The target is an SHSP domain-containing protein from unclassified Gemmatimonadota.

Target sequence: MAHGRPVGFVASPKWKPPTDIYETAGEFVLHMDIAGMRAEDFSVEFADGILTISGERTPRREGKRHYHAMEVQVGPFERRFRVPVPVNPSSIHASYEHGFLEVRLTKIPDRRSGPQSVKVT

Starting minibinder sequence: SEIDIEELRKMLKKIGFSDKEIEEVIKGAREYPELMKKAIEIMKKYVEKMGEKEIPEIMKRTFKTMIFQVVEFPEEGTVEELKRSMERYLQ

The two are predicted to dock like this:
């Protein structure tokens, strides 16, 4: 893509964290499997109706490795989701427990827009 | 290239896409016709299943989320995941 790597740059391919998206009566909810990370290793941003989750998962093991299988995806990721319902941007709440990121947005009848920083707990 | 744009507009209006959103979807359908055709077919099957029944508001929003995932991130893997996710609603 136009924002791809410069010539000669070699980086880990972006991986695509498994993600469920659902609604309850009052909320729009995103549930993402990003196990093995710390909250400071990723960020959540909501702006102009777009929810963006990005970060990098790196192996924490030290030492030389001789892999017999290597299936756990690591490296940078970025996922973007358009939120299809008006939400209160100041109601956005994110939590990270048991390796799952959960982002909740409270629905409202009219739209308010603007960037919001999301605190992860 | 094989997508009927006027049929698509009518279907998107029925699903509740705004005029601005419809134009974004049509742009995506012109840029990535094979991927968008697959995604549109999933939505079309649901609309056909509903016939004259009103489409629940939650399903309207579900299709918006899924279609814009393809429009904004036009990858083959995205459409395959979309198809699996939607099978429960096509039963």

All structures, and the effects of every sequence change, come from computational prediction rather than measurement.

## Mutant 1

The starting binder, the first template, receives Phe68Trp and Glu72Ser in helix 4. Both original residues meet the target's Arg82, Phe68 by packing and Glu72 through a salt bridge. The mutant is predicted to bind worse and is set aside. Its placement is uncertain, and either the larger ring or the missing charge could be responsible.

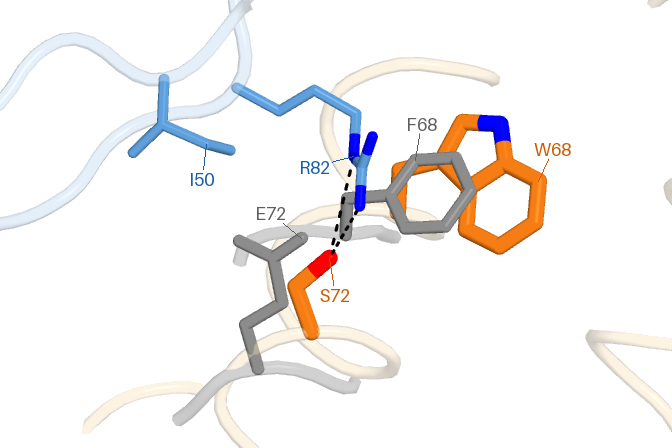
Glu72Ser and Phe68Trp with target Ile50 and Arg82, showing old side chains in gray, new ones in orange and target residues in blue. Throughout, dashed lines are the polar contacts of just the one model drawn; the discussion ignores those that don't recur across predictions.

## Mutant 2

Lys64Gln changes a helix 4 residue lying against target Pro84, and Phe73Tyr a loop residue with no steady target contact. A predicted gain makes this the template. The binder shifts, and its Glu72 loses the salt bridge to target Arg82. Gln64 still meets Pro84, while Tyr73 hydrogen-bonds to the target's Glu78 backbone and rests against Arg79. Both the added hydroxyl and the reduced positive charge near an arginine-rich strand may help.

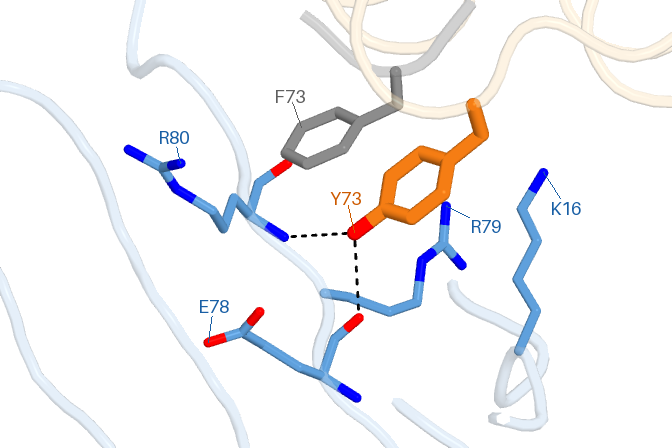
Phe73Tyr with target Lys16, Glu78, Arg79 and Arg80.

## Mutant 3

Gly28Asp alters a helix 2 position with no regular target partner. The mutant is predicted to bind better and becomes the template. Asp28 makes no steady contact either, so its effect is probably indirect. Binder Gln64, Thr65 and Phe68 gain packing against target Arg82, Pro84 and Ile50, respectively. Meanwhile binder Glu24 loses its salt bridge to Arg82, Arg61 its packing against Glu23, and Tyr73 its bond to Glu78.

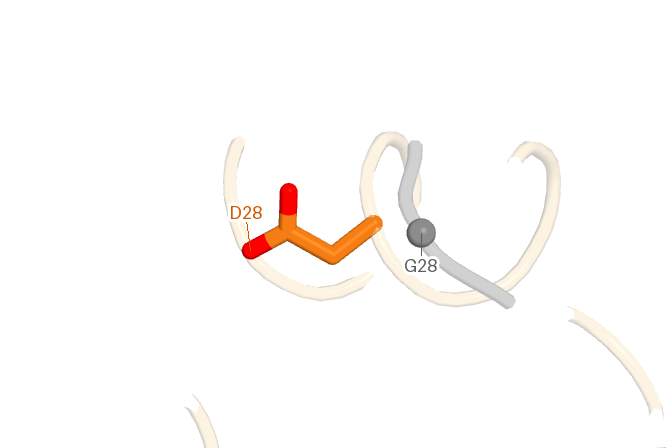
Gly28Asp, with the old binder laid onto the new pose and no target residue near enough to draw.

## Mutant 4

Glu72Lys, Pro74Val and Glu81Gln are combined. Glu72 now pairs with target Arg80, Glu81 in helix 5 pairs with target Lys16, and the loop residue Pro74 has no lasting contact. The predicted loss is large, and the template stays. No reliable binding mode emerges, plausibly because the acidic partners of these basic residues are gone and Lys72 would repel Arg80.

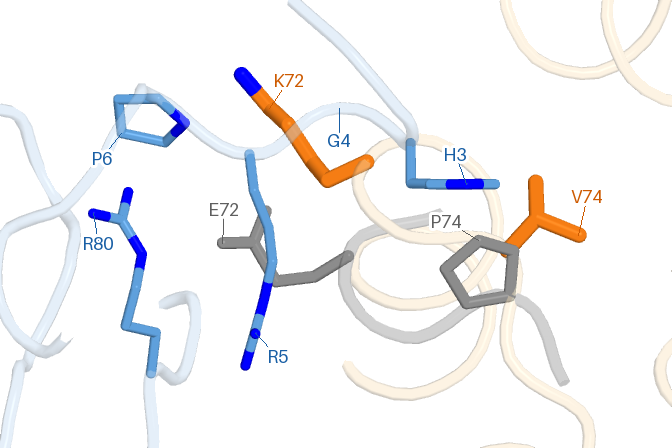
Glu72Lys and Pro74Val, overlaid on the template's pose, with target Arg5, Pro6 and Arg80.

## Mutant 5

Arg61Asp accompanies Pro74Tyr, at the noncontacting loop position. In helix 4, Arg61 forms a salt bridge with target Glu23 and lies against Pro84 and Val85, although it is also near the like-charged Lys107. This mutant is predicted to bind far worse and is dropped. Its pose is unresolved. Aspartate would face Glu23 with a like charge, and replacing the proline may also loosen the loop.

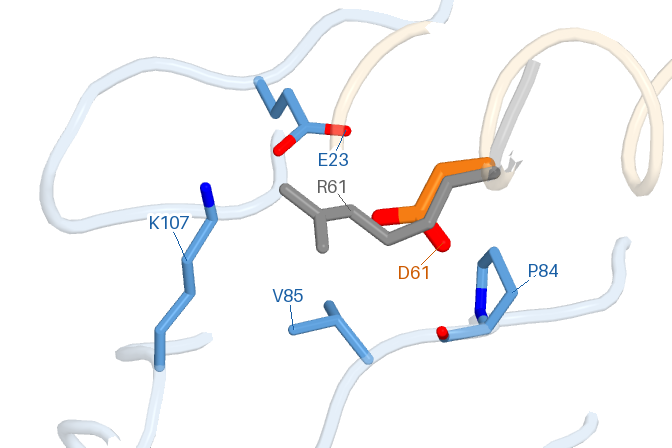
Arg61Asp, overlaid on the template's pose, with target Glu23, Pro84, Val85 and Lys107.

## Mutant 6

Tyr73Phe and Pro74Asp change neighboring loop residues. Only Tyr73 engages the target, hydrogen-bonding to Arg5 and the Arg80 backbone. A large predicted loss leaves the template in place. The binder cannot be positioned with confidence, perhaps for want of the tyrosine hydroxyl or the proline's rigidity.

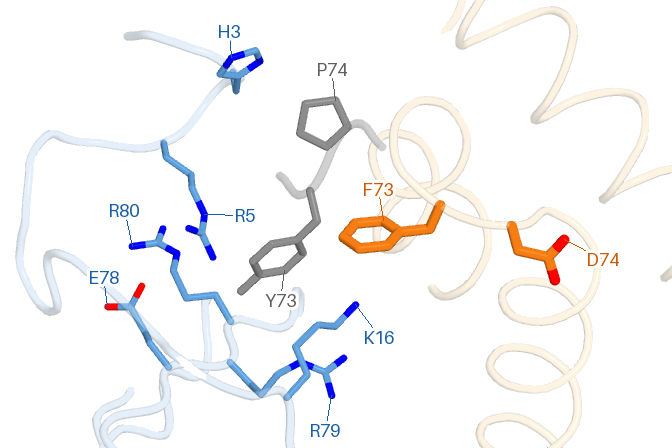
Tyr73Phe and Pro74Asp, overlaid on the template's pose, with target Arg5, Arg79 and Arg80.

## Mutant 7

Phe68Met and Val71Gln both fall in helix 4. Phe68 nestles among target Ile50, Arg80, Phe81 and Arg82, whereas Val71 has no steady partner. Predicted binding is much worse, and neither change is kept. The complex is poorly defined, possibly because flexible methionine cannot replace a flat ring at this site.

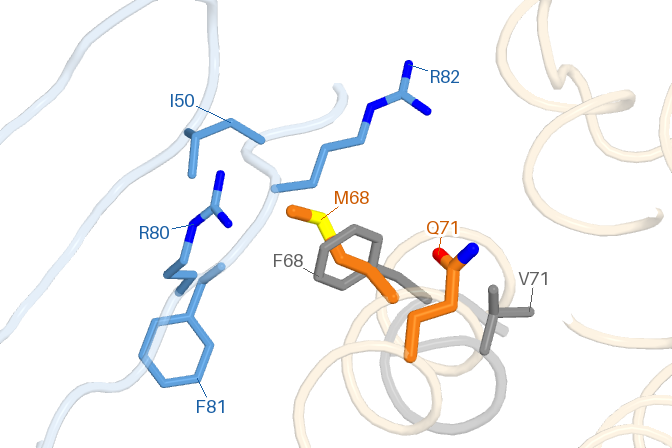
Phe68Met and Val71Gln with target Ile50, Arg80, Phe81 and Arg82.

## Mutant 8

Arg61Trp replaces the partner of target Glu23, and Gln64Lys a residue lying against target Arg82 and Pro84. The pair brings a large predicted loss and is discarded. No dependable pose results. Tryptophan cannot form the salt bridge, and lysine returns a positive charge to the vicinity of Arg82, so both may contribute.

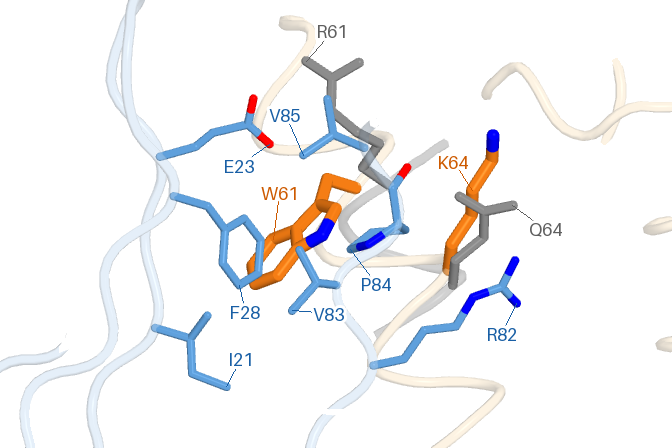
Arg61Trp and Gln64Lys, overlaid on the template's pose, with target Glu23, Arg82 and Pro84.

## Mutant 9

Lys20Glu in helix 2 and Met50Lys in helix 3 join Thr65Ile in helix 4. Of the original residues, only Thr65 consistently touches the target, at Pro84. This mutant is predicted to bind better and takes over as the template. Ile65 reaches target Ile21 and Phe28 as well as Pro84, and binder Ile58 packs against target Glu23. Glu20 and Lys50 make no steady contact. A better match to this hydrophobic patch is the likeliest explanation, though Thr65Ile is not tested alone.

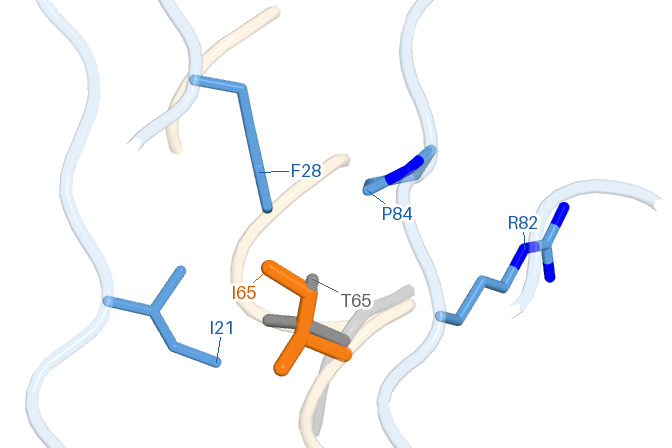
Thr65Ile with target Ile21, Phe28, Arg82 and Pro84.

## Mutant 10

Glu31Gln, Arg61Lys and Ile65Met are made together. Glu31 in helix 2 lacks a steady contact, Arg61 pairs with target Glu23, and Ile65 covers the hydrophobic patch. The template is retained after a large predicted loss. The mutant's orientation is uncertain. Since position 61 stays positive and position 65 nonpolar, side-chain shape may matter too, although Glu31Gln cannot be excluded as the cause.

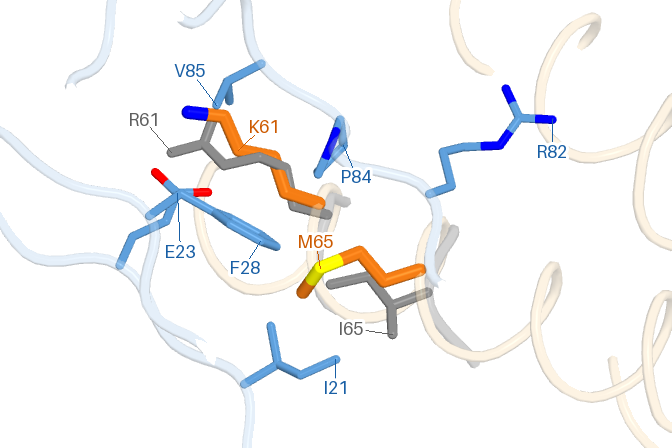
Arg61Lys and Ile65Met with target Ile21, Glu23, Phe28 and Pro84.

## Mutant 11

Val71Tyr enlarges a helix 4 residue that has no stable target contact. The mutant is predicted to bind worse and is not carried forward. Tyr71 rests against target His3 and hydrogen-bonds to its backbone. Binder Glu24 regains its salt bridge to target Arg82, and Tyr73 meets target Lys16 but loses its bond to the Arg80 backbone. Contact with the target's probably flexible N-terminus may be poor compensation for that strand bond.

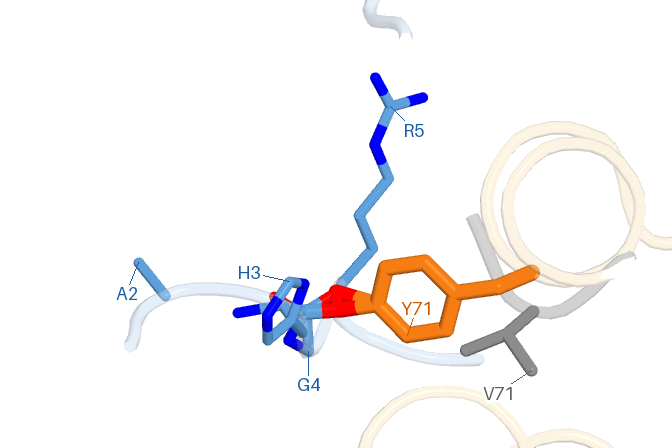
Val71Tyr with target Ala2, His3, Gly4 and Arg5.

## Mutant 12

Arg61Gln, Phe68Ile and Val71Glu alter the partner of target Glu23, the ring beside target Ile50 and Phe81, and a noncontacting valine. Binding is predicted to be far worse, so the template stands. No clear docking arrangement remains, which could reflect the removal of both a salt bridge and aromatic packing.

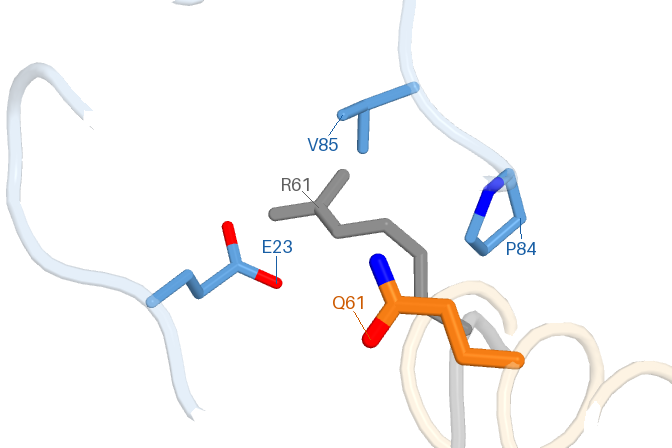
Arg61Gln, overlaid on the template's pose, with target Glu23, Pro84 and Val85.

## Mutant 13

Asp28Leu changes a residue without direct contacts, and Gln69Tyr a helix 4 residue that hydrogen-bonds to target Arg79 and the Arg80 backbone while touching Phe81. The result is a large predicted loss, and both are dropped. The binder's position is doubtful. Tyrosine probably cannot reproduce the amide's bonds, and the earlier benefit of Asp28 may be forfeited too.

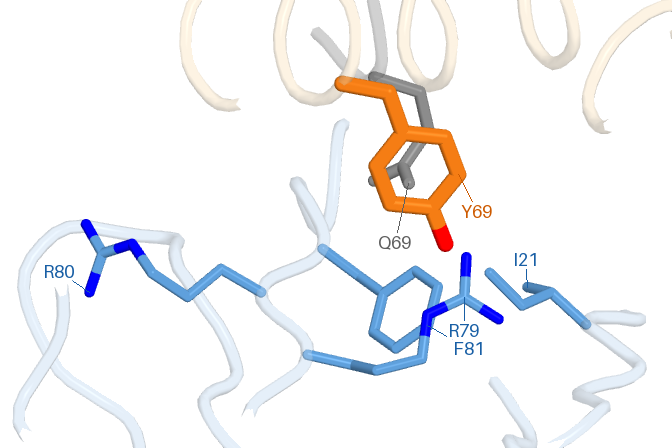
Gln69Tyr, overlaid on the template's pose, with target Ile21, Arg79, Arg80 and Phe81.

## Mutant 14

Phe68Glu, Glu72Asp and Glu81Tyr replace the ring beside target Ile50 and the salt-bridge partners of target Arg80 and Lys16. The mutant is predicted to bind much worse and is not kept. Its interface cannot be modelled reliably. Likely costs include a charge in a partly nonpolar site, a shorter reach toward Arg80 and no acid for Lys16.

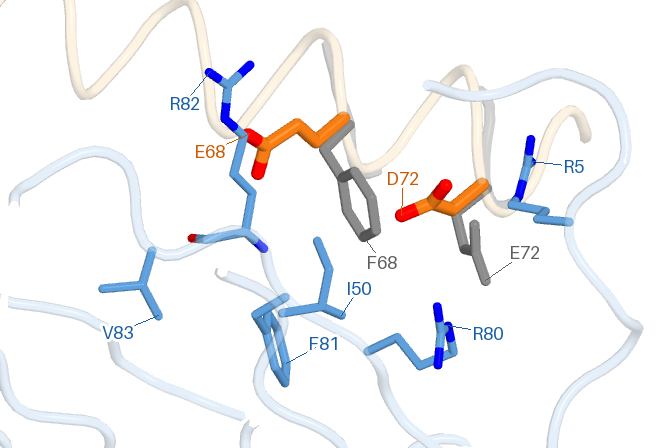
Phe68Glu and Glu72Asp, overlaid on the template's pose, with target Ile50, Arg80, Phe81 and Arg82.

## Mutant 15

Gln69Trp and Glu72Trp replace polar residues that engage the target's Arg80, through its backbone and side chain respectively. Again the predicted loss is large, and the template is unchanged. No convincing pose is found, perhaps because the bulky rings crowd the strand while removing its polar partners.

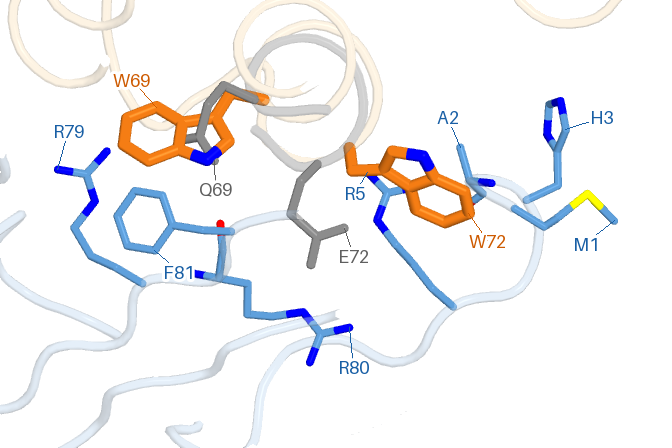
Glu72Trp and Gln69Trp, overlaid on the template's pose, with target Arg79, Arg80 and Phe81.

## Mutant 16

Phe68Ile alone replaces the ring that contacts target Ile50 and Arg80 through Arg82. This mutant is predicted to bind far worse and is set aside. With no other change, the binder loses its defined placement. Hydrophobicity therefore seems insufficient here, and the broad, flat shape of phenylalanine probably matters.

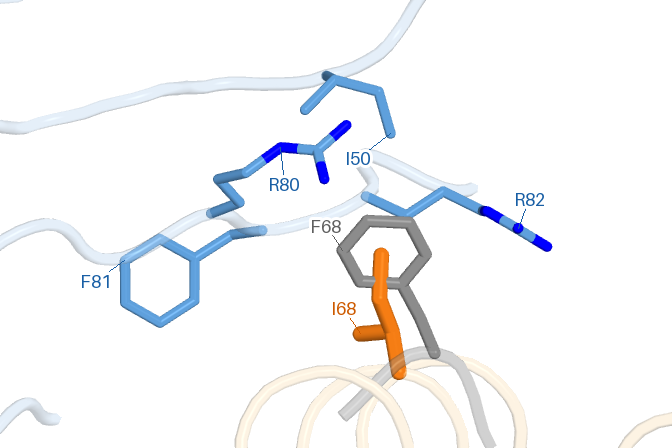
Phe68Ile with target Ile50, Arg80, Phe81 and Arg82.

## Mutant 17

Phe68Tyr changes the same ring, while Glu72Asn and Tyr73Leu alter the residues bonded to target Arg80's side chain and backbone. A large predicted loss keeps the template in place. Tyr68 preserves the ring's contacts, but Asn72 only grazes Arg80, and Leu73 only brushes target Glu78 and Arg80. Binder Gln69 also loses its hydrogen bonds to the strand. Binder Glu24 and Thr78 gain links to target Arg82 and Lys16, yet these apparently cannot offset the weakened polar network.

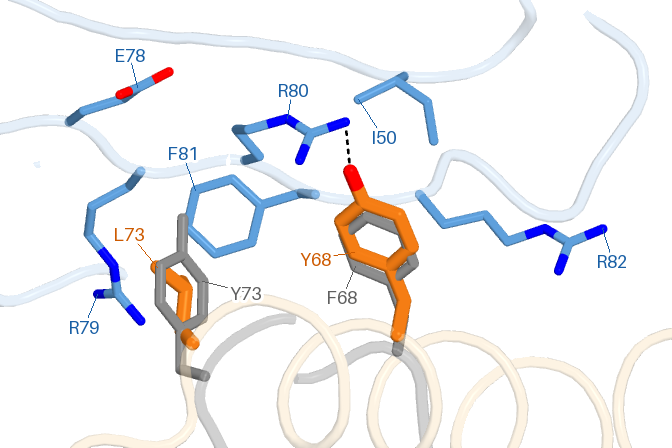
Phe68Tyr and Tyr73Leu with target Ile50 and Glu78 through Arg82.

## The final design

Mutant 9 is the best design overall, with a confidently modelled interface and far better predicted binding than the start. It carries Lys20Glu, Gly28Asp, Met50Lys, Lys64Gln, Thr65Ile and Phe73Tyr.

Final sequence: SEIDIEELRKMLKKIGFSDEEIEEVIKDAREYPELMKKAIEIMKKYVEKKGEKEIPEIMKRTFQIMIFQVVEYPEEGTVEELKRSMERYLQ

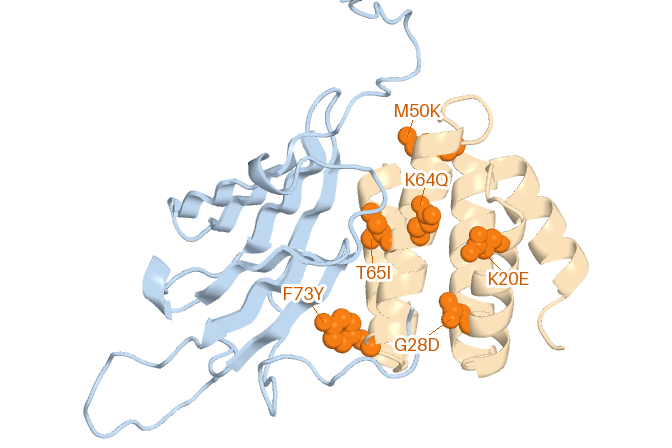
The final complex, with the target in pale blue, the binder in pale orange and side chains that differ from the start as orange spheres.

The predictions favor a binder that lays helix 4 against the target's Arg79 to Arg82 strand and the following Pro84 and Val85 loop. The best-supported preference is phenylalanine at binder position 68, beside target Ile50 and Phe81. Most others rest on combined changes: isoleucine at 65 for target Ile21, Phe28 and Pro84, arginine at 61 for Glu23, and neutral glutamine at 64 beside Arg82. Binder Gln69 and Tyr73 supply hydrogen bonds to the strand backbone, while Glu72 and Glu81 complement target Arg80 and Lys16. Aspartate at binder position 28 appears to help indirectly.

The predictions argue against nonaromatic residues at 68, bulky rings at 61, 69, 71 or 72, and removing the charged partners or backbone bonds in exchange for peripheral contacts.